Researcher: The target is a flavodoxin domain-containing protein from Corynebacterium.

Target sequence: MHIRYRSEYGSTKQYAEELARLAGTTAEDLDVEVPDDGQPVVYMSFVHGPVHPAASKASESKNAKVAVVTVGMSPLDEAIKADHTGDMVPASVKRFYLPGRLEYSRISAAHKATLATLVSALRLKPRKTAVDRNLIDTYGKDTDRVDFSLLTPILEWGQS

Starting minibinder sequence: SLEAIRQEQLRVVKMMKGLVRYYMRLVREGMKPSDPDAQKFMKALNEAMDTLNEAEEYLAAGDVDGGLENIIEVLDILFKNFGRLFPV

The predicted pose of the binder on its target:
Amino acid sequence: MHIRYRSEYGSTKQYAEELARLAGTTAEDLDVEVPDDGQPVVYMSFVHGPVHPAASKASESKNAKVAVVTVGMSPLDEAIKADHTGDMVPASVKRFYLPGRLEYSRISAAHKATLATLVSALRLKPRKTAVDRNLIDTYGKDTDRVDFSLLTPILEWGQS
Amino acid sequence: SLEAIRQEQLRVVKMMKGLVRYYMRLVREGMKPSDPDAQKFMKALNEAMDTLNEAEEYLAAGDVDGGLENIIEVLDILFKNFGRLFPV
Repeated sequence: MHIRYRSEYGSTKQYAEELARLAGTTAEDLDVEVPDDGQPVVYMSFVHGPVHPAASKASESKNAKVAVVTVGMSPLDEAIKADHTGDMVPASVKRFYLPGRLEYSRISAAHKATLATLVSALRLKPRKTAVDRNLIDTYGKDTDRVDFSLLTPILEWGQS
Repeated sequence: SLEAIRQEQLRVVKMMKGLVRYYMRLVREGMKPSDPDAQKFMKALNEAMDTLNEAEEYLAAGDVDGGLENIIEVLDILFKNFGRLFPV
């Protein structure tokens, strides 16, 4: 298994390193070239608006067995249902989602402004979904949903 | 009060215009203009901007129901195209 990642605030790196430990290999940055040796390839990154670095790498990949792992702030069940990355990669690319960690005091001004904007607009809605309420309720708080047990399906996919 | 509601909606519309412009910059800086996904995203972001301009017109006329409907439409555009995902 070849593992390549891009991490902004650390939880993506944490997942990539644990997957590497479980698979008996190492995790490298997205810019490290992947050998064409028939092994499965896992690209792991955050997403921010139109930016999904792992999806970009997977779309360029010529490897036979490729997966994209998205790490984000949405709860697992809502992210799986939505499958927002489904049209960002070729249909042949396997997709996984992992819930990450947000340390609010450490995020950039642009990311803070994004959250503030979305939460301010969501608060105006007369009827809120559970996903809307989750974003409002976690705003301004540190949230850690990292769960290494969620790596098991990715490891099993790599061994299949 | 009605005026307080209108002023809060105007504040949110201004913030949302900033976010839409920021996402437009991310597309222009990170994607090729010929990329069909970049074209899809820019179309959605232009529609969101037009909807925010409409919200301002409703709010200038004192129509807070029209303002809110347009704000909700922009949220739907943004979530449909970009999800609720953030860097982690």

Modeller: Every structure here is predicted, and every verdict on binding is computed from the modelled interface rather than measured.

Researcher: How does the first mutant, with binder substitutions L19M and F86I, fare?

Modeller: Predicted affinity increases. In the binder's first helix, Met19 touches target Thr114, Thr117 and Leu118, as leucine does. In the binder's C-terminal loop, Ile86 keeps phenylalanine's contacts with target Thr114 and Leu115 but trades Leu118 and Leu135 for Met73, Leu102, Ile107 and His111. The smaller, branched side chain may fit this largely nonpolar patch better, though neither substitution is tested alone. Both carry forward into the parent, the best design so far.

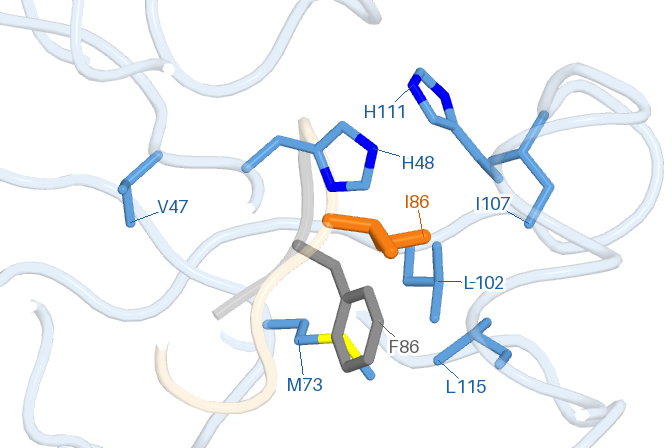
Binder substitution F86I near target Met73, Leu102, Ile107 and His111, with the old side chain gray, the new one orange and target residues blue. Each close-up shows one of several predicted models, with close polar atoms joined by dashes; the description keeps to bonds found in a majority of the models.

Researcher: What about Y23F with I86L on that parent?

Modeller: The pair is disfavored by the calculation. Binder Phe23 retains tyrosine's contacts with target Gly49 and Pro50 and adds Thr114. Binder Leu86 holds target Met73 and Leu115 but loses Leu102, Ile107, His111 and Thr114. Leucine and isoleucine are the same size, so the position of the branch may matter. The parent stays.

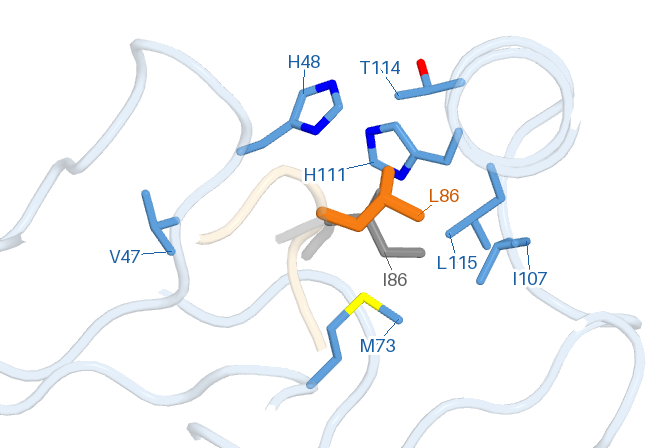
Binder I86L beside target Met73, Ile107, His111 and Leu115.

Researcher: And L85Y with V88F, both in the binder's loop?

Modeller: Predicted affinity decreases sharply. Binder Tyr85 gives up leucine's backbone hydrogen bond to target His48 and bonds to the backbone of His84 and Thr85. Binder residue 88 leaves target Val71, Gly72, Met73 and Arg101 for His48, Thr114, Leu115 and Leu118, and the salt bridge from binder Arg84 to target Asp132 disappears. Together, the rings seem to force a poorer loop arrangement.

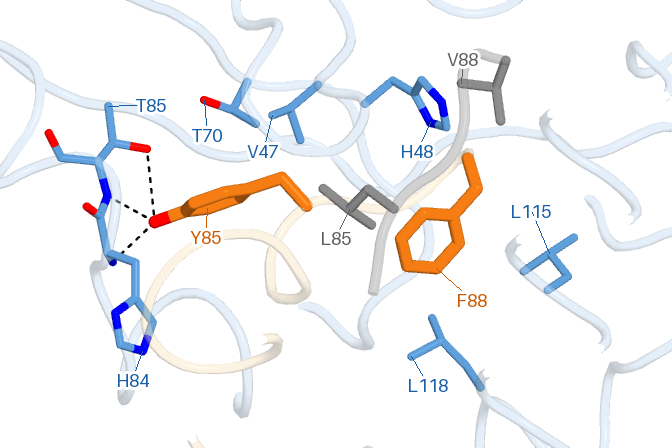
Binder V88F and L85Y among target His48, His84, Thr85 and Leu118, with the old binder overlaid on the new pose.

Researcher: What do M15L and K40Y do?

Modeller: They are predicted to destabilize the complex greatly. In the binder's first helix, Met15 spans target Ala116, Thr117 and Ser120, whereas leucine reaches only Thr117. In its second helix, Tyr40 forfeits lysine's salt bridge to target Asp87 and finds no lasting partner. Either loss could contribute.

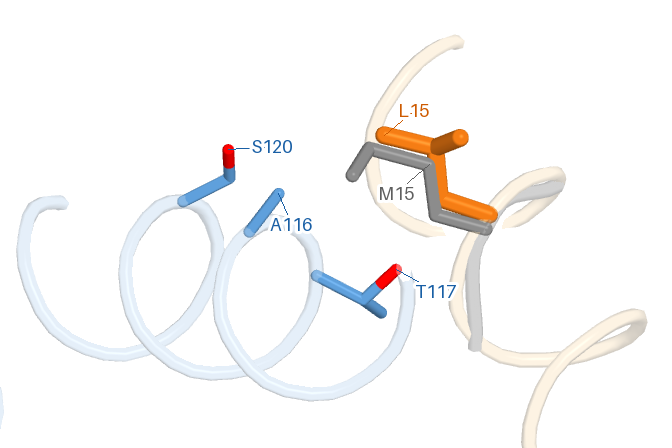
Binder M15L facing target Ala116, Thr117 and Ser120.

Researcher: How about M15R with L26F?

Modeller: That mutant is far inferior by the score. Binder Arg15 keeps target Ala116 and Thr117 but misses Ser120, while binder Phe26 adds target His48 to leucine's Pro50 and Val51. Elsewhere, binder Phe41 and Phe79 separate from target Met88 and Leu118, respectively. The local changes look too modest to explain so large a drop.

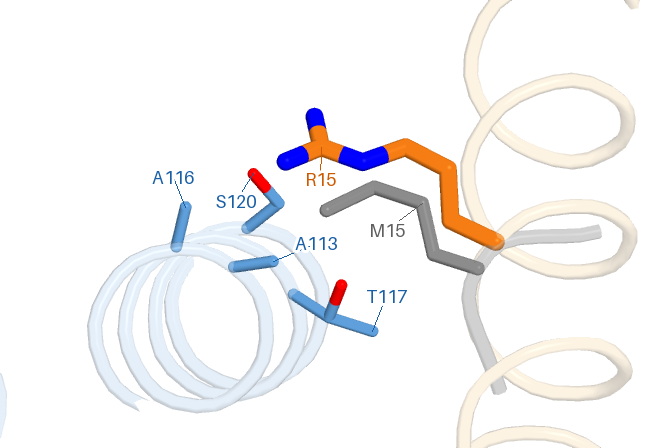
Binder M15R alongside target Ala113, Ala116, Thr117 and Ser120.

Researcher: What happens with N81Y and P87Q?

Modeller: The mutant underperforms badly in silico. Binder position 81 has no persistent target contact with either side chain. Binder Pro87 nestles among target Glu8, Tyr9, Phe46, His48 and His111, while glutamine abandons them to hydrogen-bond with Ser74 and His84. The binder shifts, and its Lys40 loses the salt bridge. Proline's rigid ring may help hold the loop in place.

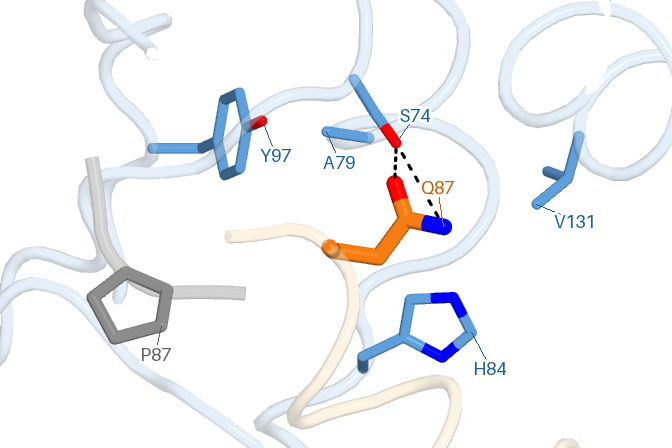
Binder P87Q near target Ser74 and His84, with the old binder superimposed on the new pose.

Researcher: And E8W with P87F?

Modeller: Predicted affinity decreases. Binder Trp8 rests against target Leu124, which glutamate only grazes. Binder Phe87 keeps target Tyr9, His48 and His111 but exchanges Glu8 and Phe46 for Leu102, Thr114 and Leu115. Binder Ile86 loses target Leu102, suggesting that the large ring competes with its neighbor for space.

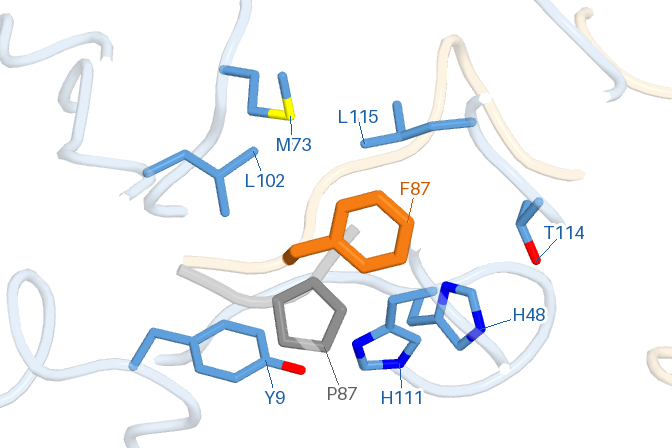
Binder P87F amid target Tyr9, His48, Leu102 and His111.

Researcher: Where do Y22Q and F41Y land?

Modeller: They are strongly disfavored by the calculation. Binder Tyr22, in the first helix, hydrogen-bonds to target His48 and lies against both it and Ala110; glutamine maintains none of this. Binder Tyr41 keeps target Pro50 but loses Met88. Glutamine can form hydrogen bonds, but it lacks tyrosine's reach and flat surface, which plausibly accounts for part of the drop.

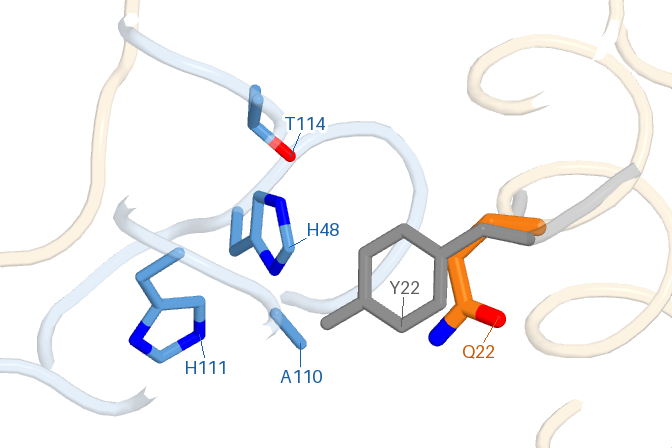
Binder Y22Q next to target His48 and Ala110.

Researcher: What is the result for R11K with V88P?

Modeller: Predicted affinity decreases steeply. Binder Arg11 merely brushes target Ser120, and lysine has no consistent partner. At the binder's tip, Pro88 touches only target Phe46, leaving valine's site on Val71, Gly72, Met73 and Arg101. Losing the hold around that target strand is a possible cause.

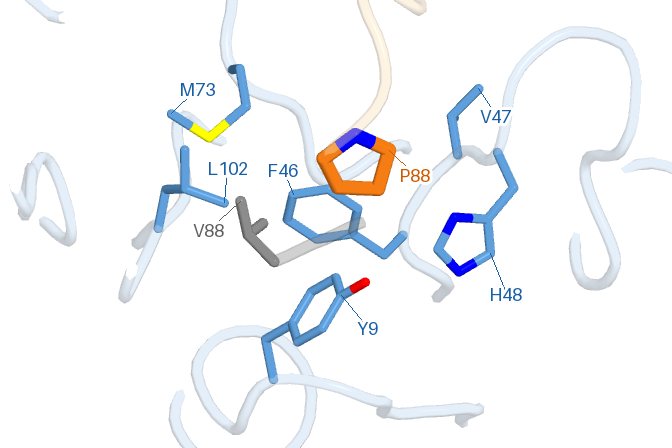
Binder V88P near target Phe46 and Met73, with the old binder overlaid on the new pose.

Researcher: How do M15Q and M19H compare with the parent?

Modeller: They are inferior by the score. Binder Gln15 retains only target Thr117, binder His19 loses target Leu118, and binder Met16 between them comes away from target Thr117. These more polar side chains may cover the target helix less well than the methionines do.

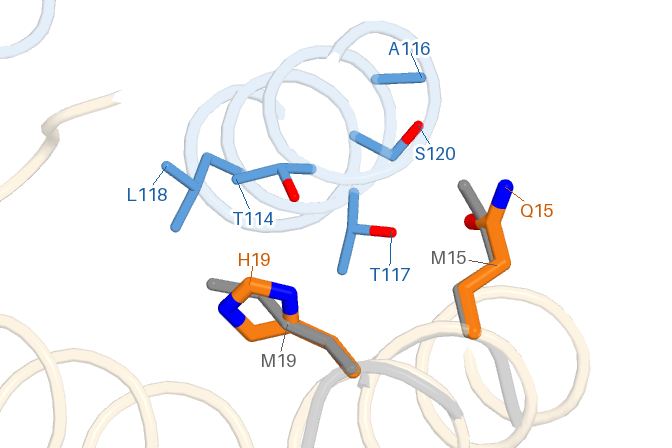
Binder M19H and M15Q along target Thr114, Thr117, Leu118 and Ser120.

Researcher: What about R84E with V88F?

Modeller: Predicted affinity is essentially unchanged, so the parent stays. Binder Glu84 replaces arginine's salt bridge to target Asp132 with hydrogen bonds to Gly49, Met73, Ser74 and Tyr97. Binder Phe88 remains by target Gly72 and Met73 this time, with backbone hydrogen bonds to Glu8 and Thr12. Gains and losses may cancel, and where phenylalanine settles appears to depend on the rest of the loop.

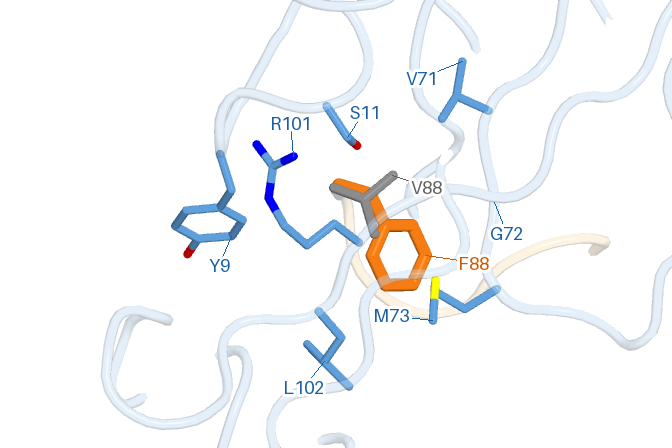
Binder V88F beside target Gly72, Met73 and Leu102.

Researcher: And M19T with P87V?

Modeller: This pair is predicted to destabilize the complex. Binder Thr19 hydrogen-bonds to target Thr117 but no longer reaches Thr114 or Leu118. Binder Val87 keeps proline's partners and adds a backbone hydrogen bond with target Val47, yet binder Ile86 loses target Leu102 and Ile107. The new bonds apparently fail to repay the lost nonpolar contact.

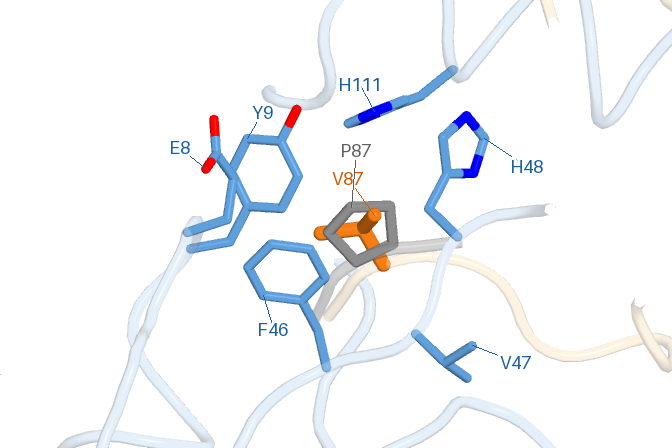
Binder P87V among target Tyr9, Phe46, Val47 and His48.

Researcher: What do D37L and L85D do?

Modeller: The mutant outperforms the parent in silico. In the binder's second helix, Leu37 settles against target Met88, whereas aspartate only skims Met88 and the like-charged Asp87. Binder Asp85 keeps leucine's contacts with target Val47, Gly72 and His48, and adds hydrogen bonds to the backbone of Met73 and Ser74 and the side chains of Ser74 and Tyr97. A carboxylate suits such a cluster of donors, as leucine suits a methionine neighbor, so either could supply the gain. Both join L19M and F86I in the new parent.

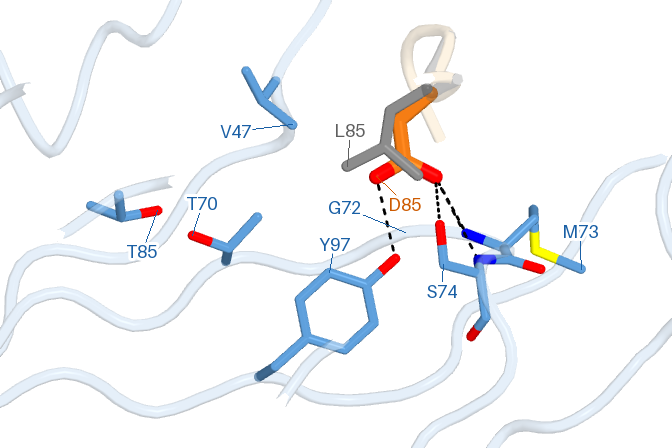
Binder L85D with target Val47, Met73, Ser74 and Tyr97.

Researcher: How does M15Y with I86T fare on this parent?

Modeller: It is level by the score and is not kept. Binder Tyr15 touches only target Thr117, so losing Ala116 and Ser120 cannot by itself explain the earlier results at that position. Binder Thr86 keeps target Leu102 and Leu115 but loses Ile107, His111 and Thr114. Threonine branches as isoleucine does, which may help, as may a new backbone hydrogen bond between binder Val88 and target Tyr9.

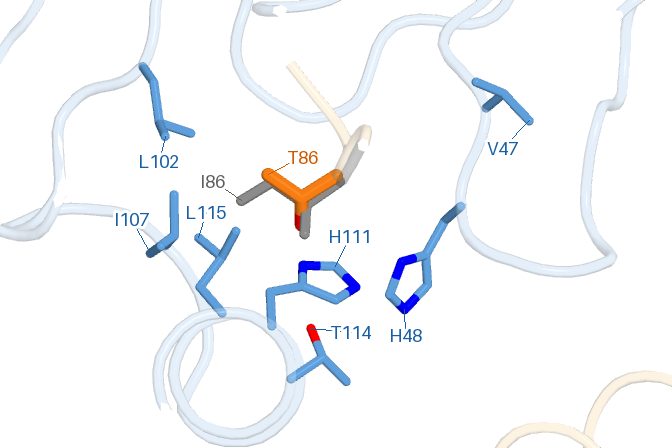
Binder I86T near target Leu102, Ile107 and Leu115.

Researcher: What about R84V with V88P?

Modeller: The calculation has no clear preference, and the parent stands. Binder Val84 gives up target Val131 and the Asp132 salt bridge for nonpolar contact with Leu118. Binder Pro88 here stays on target Val71 and Met73, adding Phe46, Gly100 and a backbone hydrogen bond with Tyr9. Proline thus seems tolerable when the tip remains seated.

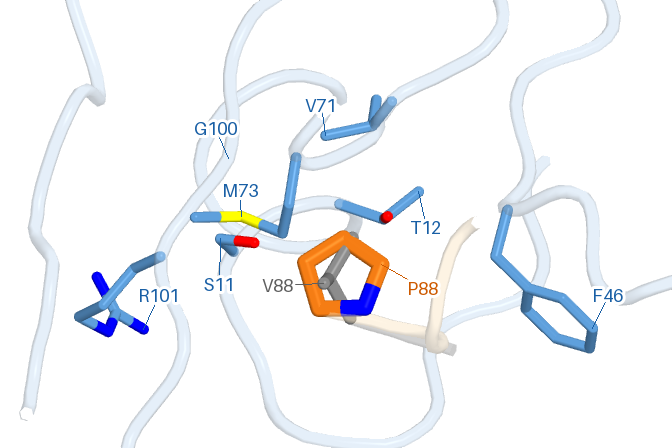
Binder V88P beside target Phe46, Val71, Met73 and Gly100.

Researcher: And V12Y with M15S?

Modeller: Predicted affinity decreases by a wide margin. Binder Tyr12 keeps valine's contacts with target Ser120 and Leu124 but loses Ala121, and binder Ser15 reaches only target Thr117. Farther away, binder Ile86 loses target His111 and Thr114. A bulky residue one turn from a very small one may match the target helix poorly.

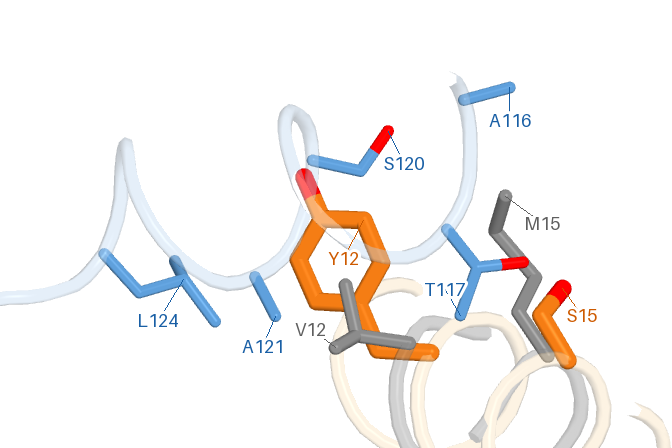
Binder V12Y and M15S opposite target Thr117, Ser120, Ala121 and Leu124.

Researcher: What comes of R11Q with V27A?

Modeller: The mutant performs about like the parent in silico and is not adopted. Binder Gln11 loses only arginine's glancing contact with target Ser120, and binder Ala27 still touches target Pro50, as valine does. Neither original side chain appears essential.

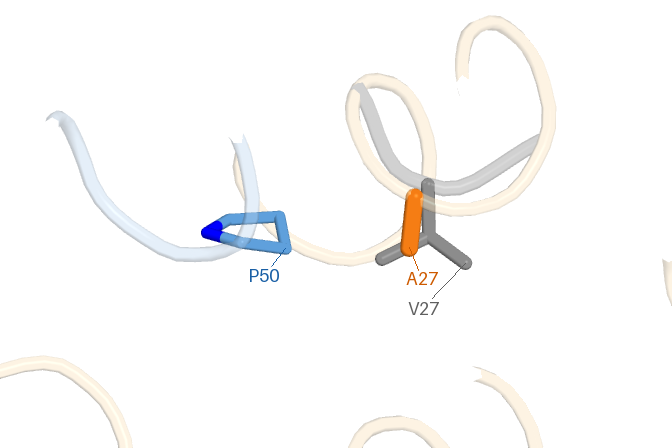
Binder V27A next to target Pro50.

Researcher: How about Y23F with L75E?

Modeller: Predicted stability of the complex is about the same, so the parent remains. Binder Phe23 keeps target Gly49 and Pro50, suggesting that tyrosine's hydroxyl is dispensable. In the binder's third helix, Glu75 retains target Leu122, loses Ala121 and Lys125, and sits near the like-charged Asp132. That looks costly, but new contacts from binder Ile71 to target Leu124, and from binder Arg84 to target Leu118 and Leu122, may compensate.

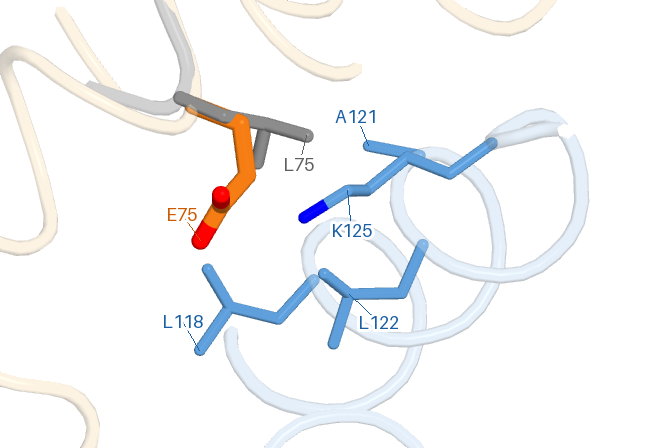
Binder L75E near target Ala121, Leu122 and Lys125.

Researcher: Which design is best overall?

Modeller: The one carrying L19M, D37L, L85D and F86I. It is far superior to the start by the score, and its interface is predicted with confidence.

Final sequence: SLEAIRQEQLRVVKMMKGMVRYYMRLVREGMKPSDPLAQKFMKALNEAMDTLNEAEEYLAAGDVDGGLENIIEVLDILFKNFGRDIPV

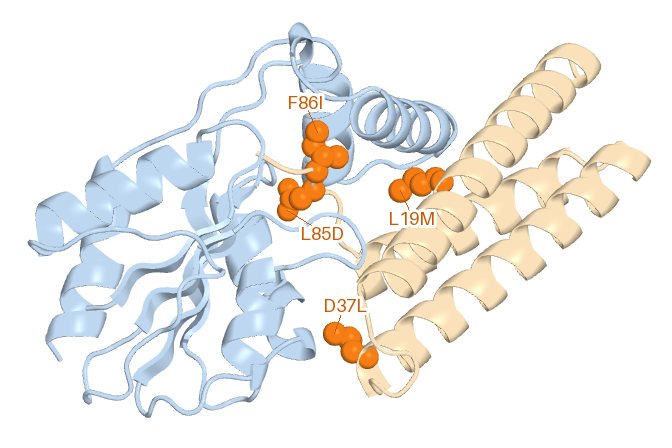
The whole final complex, with the target pale blue, the binder pale orange and side chains that differ from the start as orange spheres.

Researcher: What does this target want from a binder?

Modeller: The predictions favor nonpolar helical faces and a closely fitted terminal loop, although paired substitutions leave individual contributions uncertain. Binder Val12, Met15, Met16 and Met19 cover the target helix from Thr114 to Leu124, with support from the binder's third helix. Binder Tyr22 offers a ring and a hydrogen bond to target His48, aromatic residues at binder positions 23, 41 and 82 surround target Pro50, and nonpolar binder Leu37 meets target Met88.

In the binder's loop, they favor a small hydrogen-bond acceptor, Asp85, toward target Ser74 and Tyr97, then a beta-branched residue at 86, proline at 87, and a residue such as valine at 88 that stays by target Met73. Binder positions 11, 27, 75 and 84 look more tolerant. The predictions argue against replacing binder Tyr22 or Pro87, putting shorter polar residues at 19, combining bulk at 12 with a small residue at 15, or making loop changes that pull the tip off its site.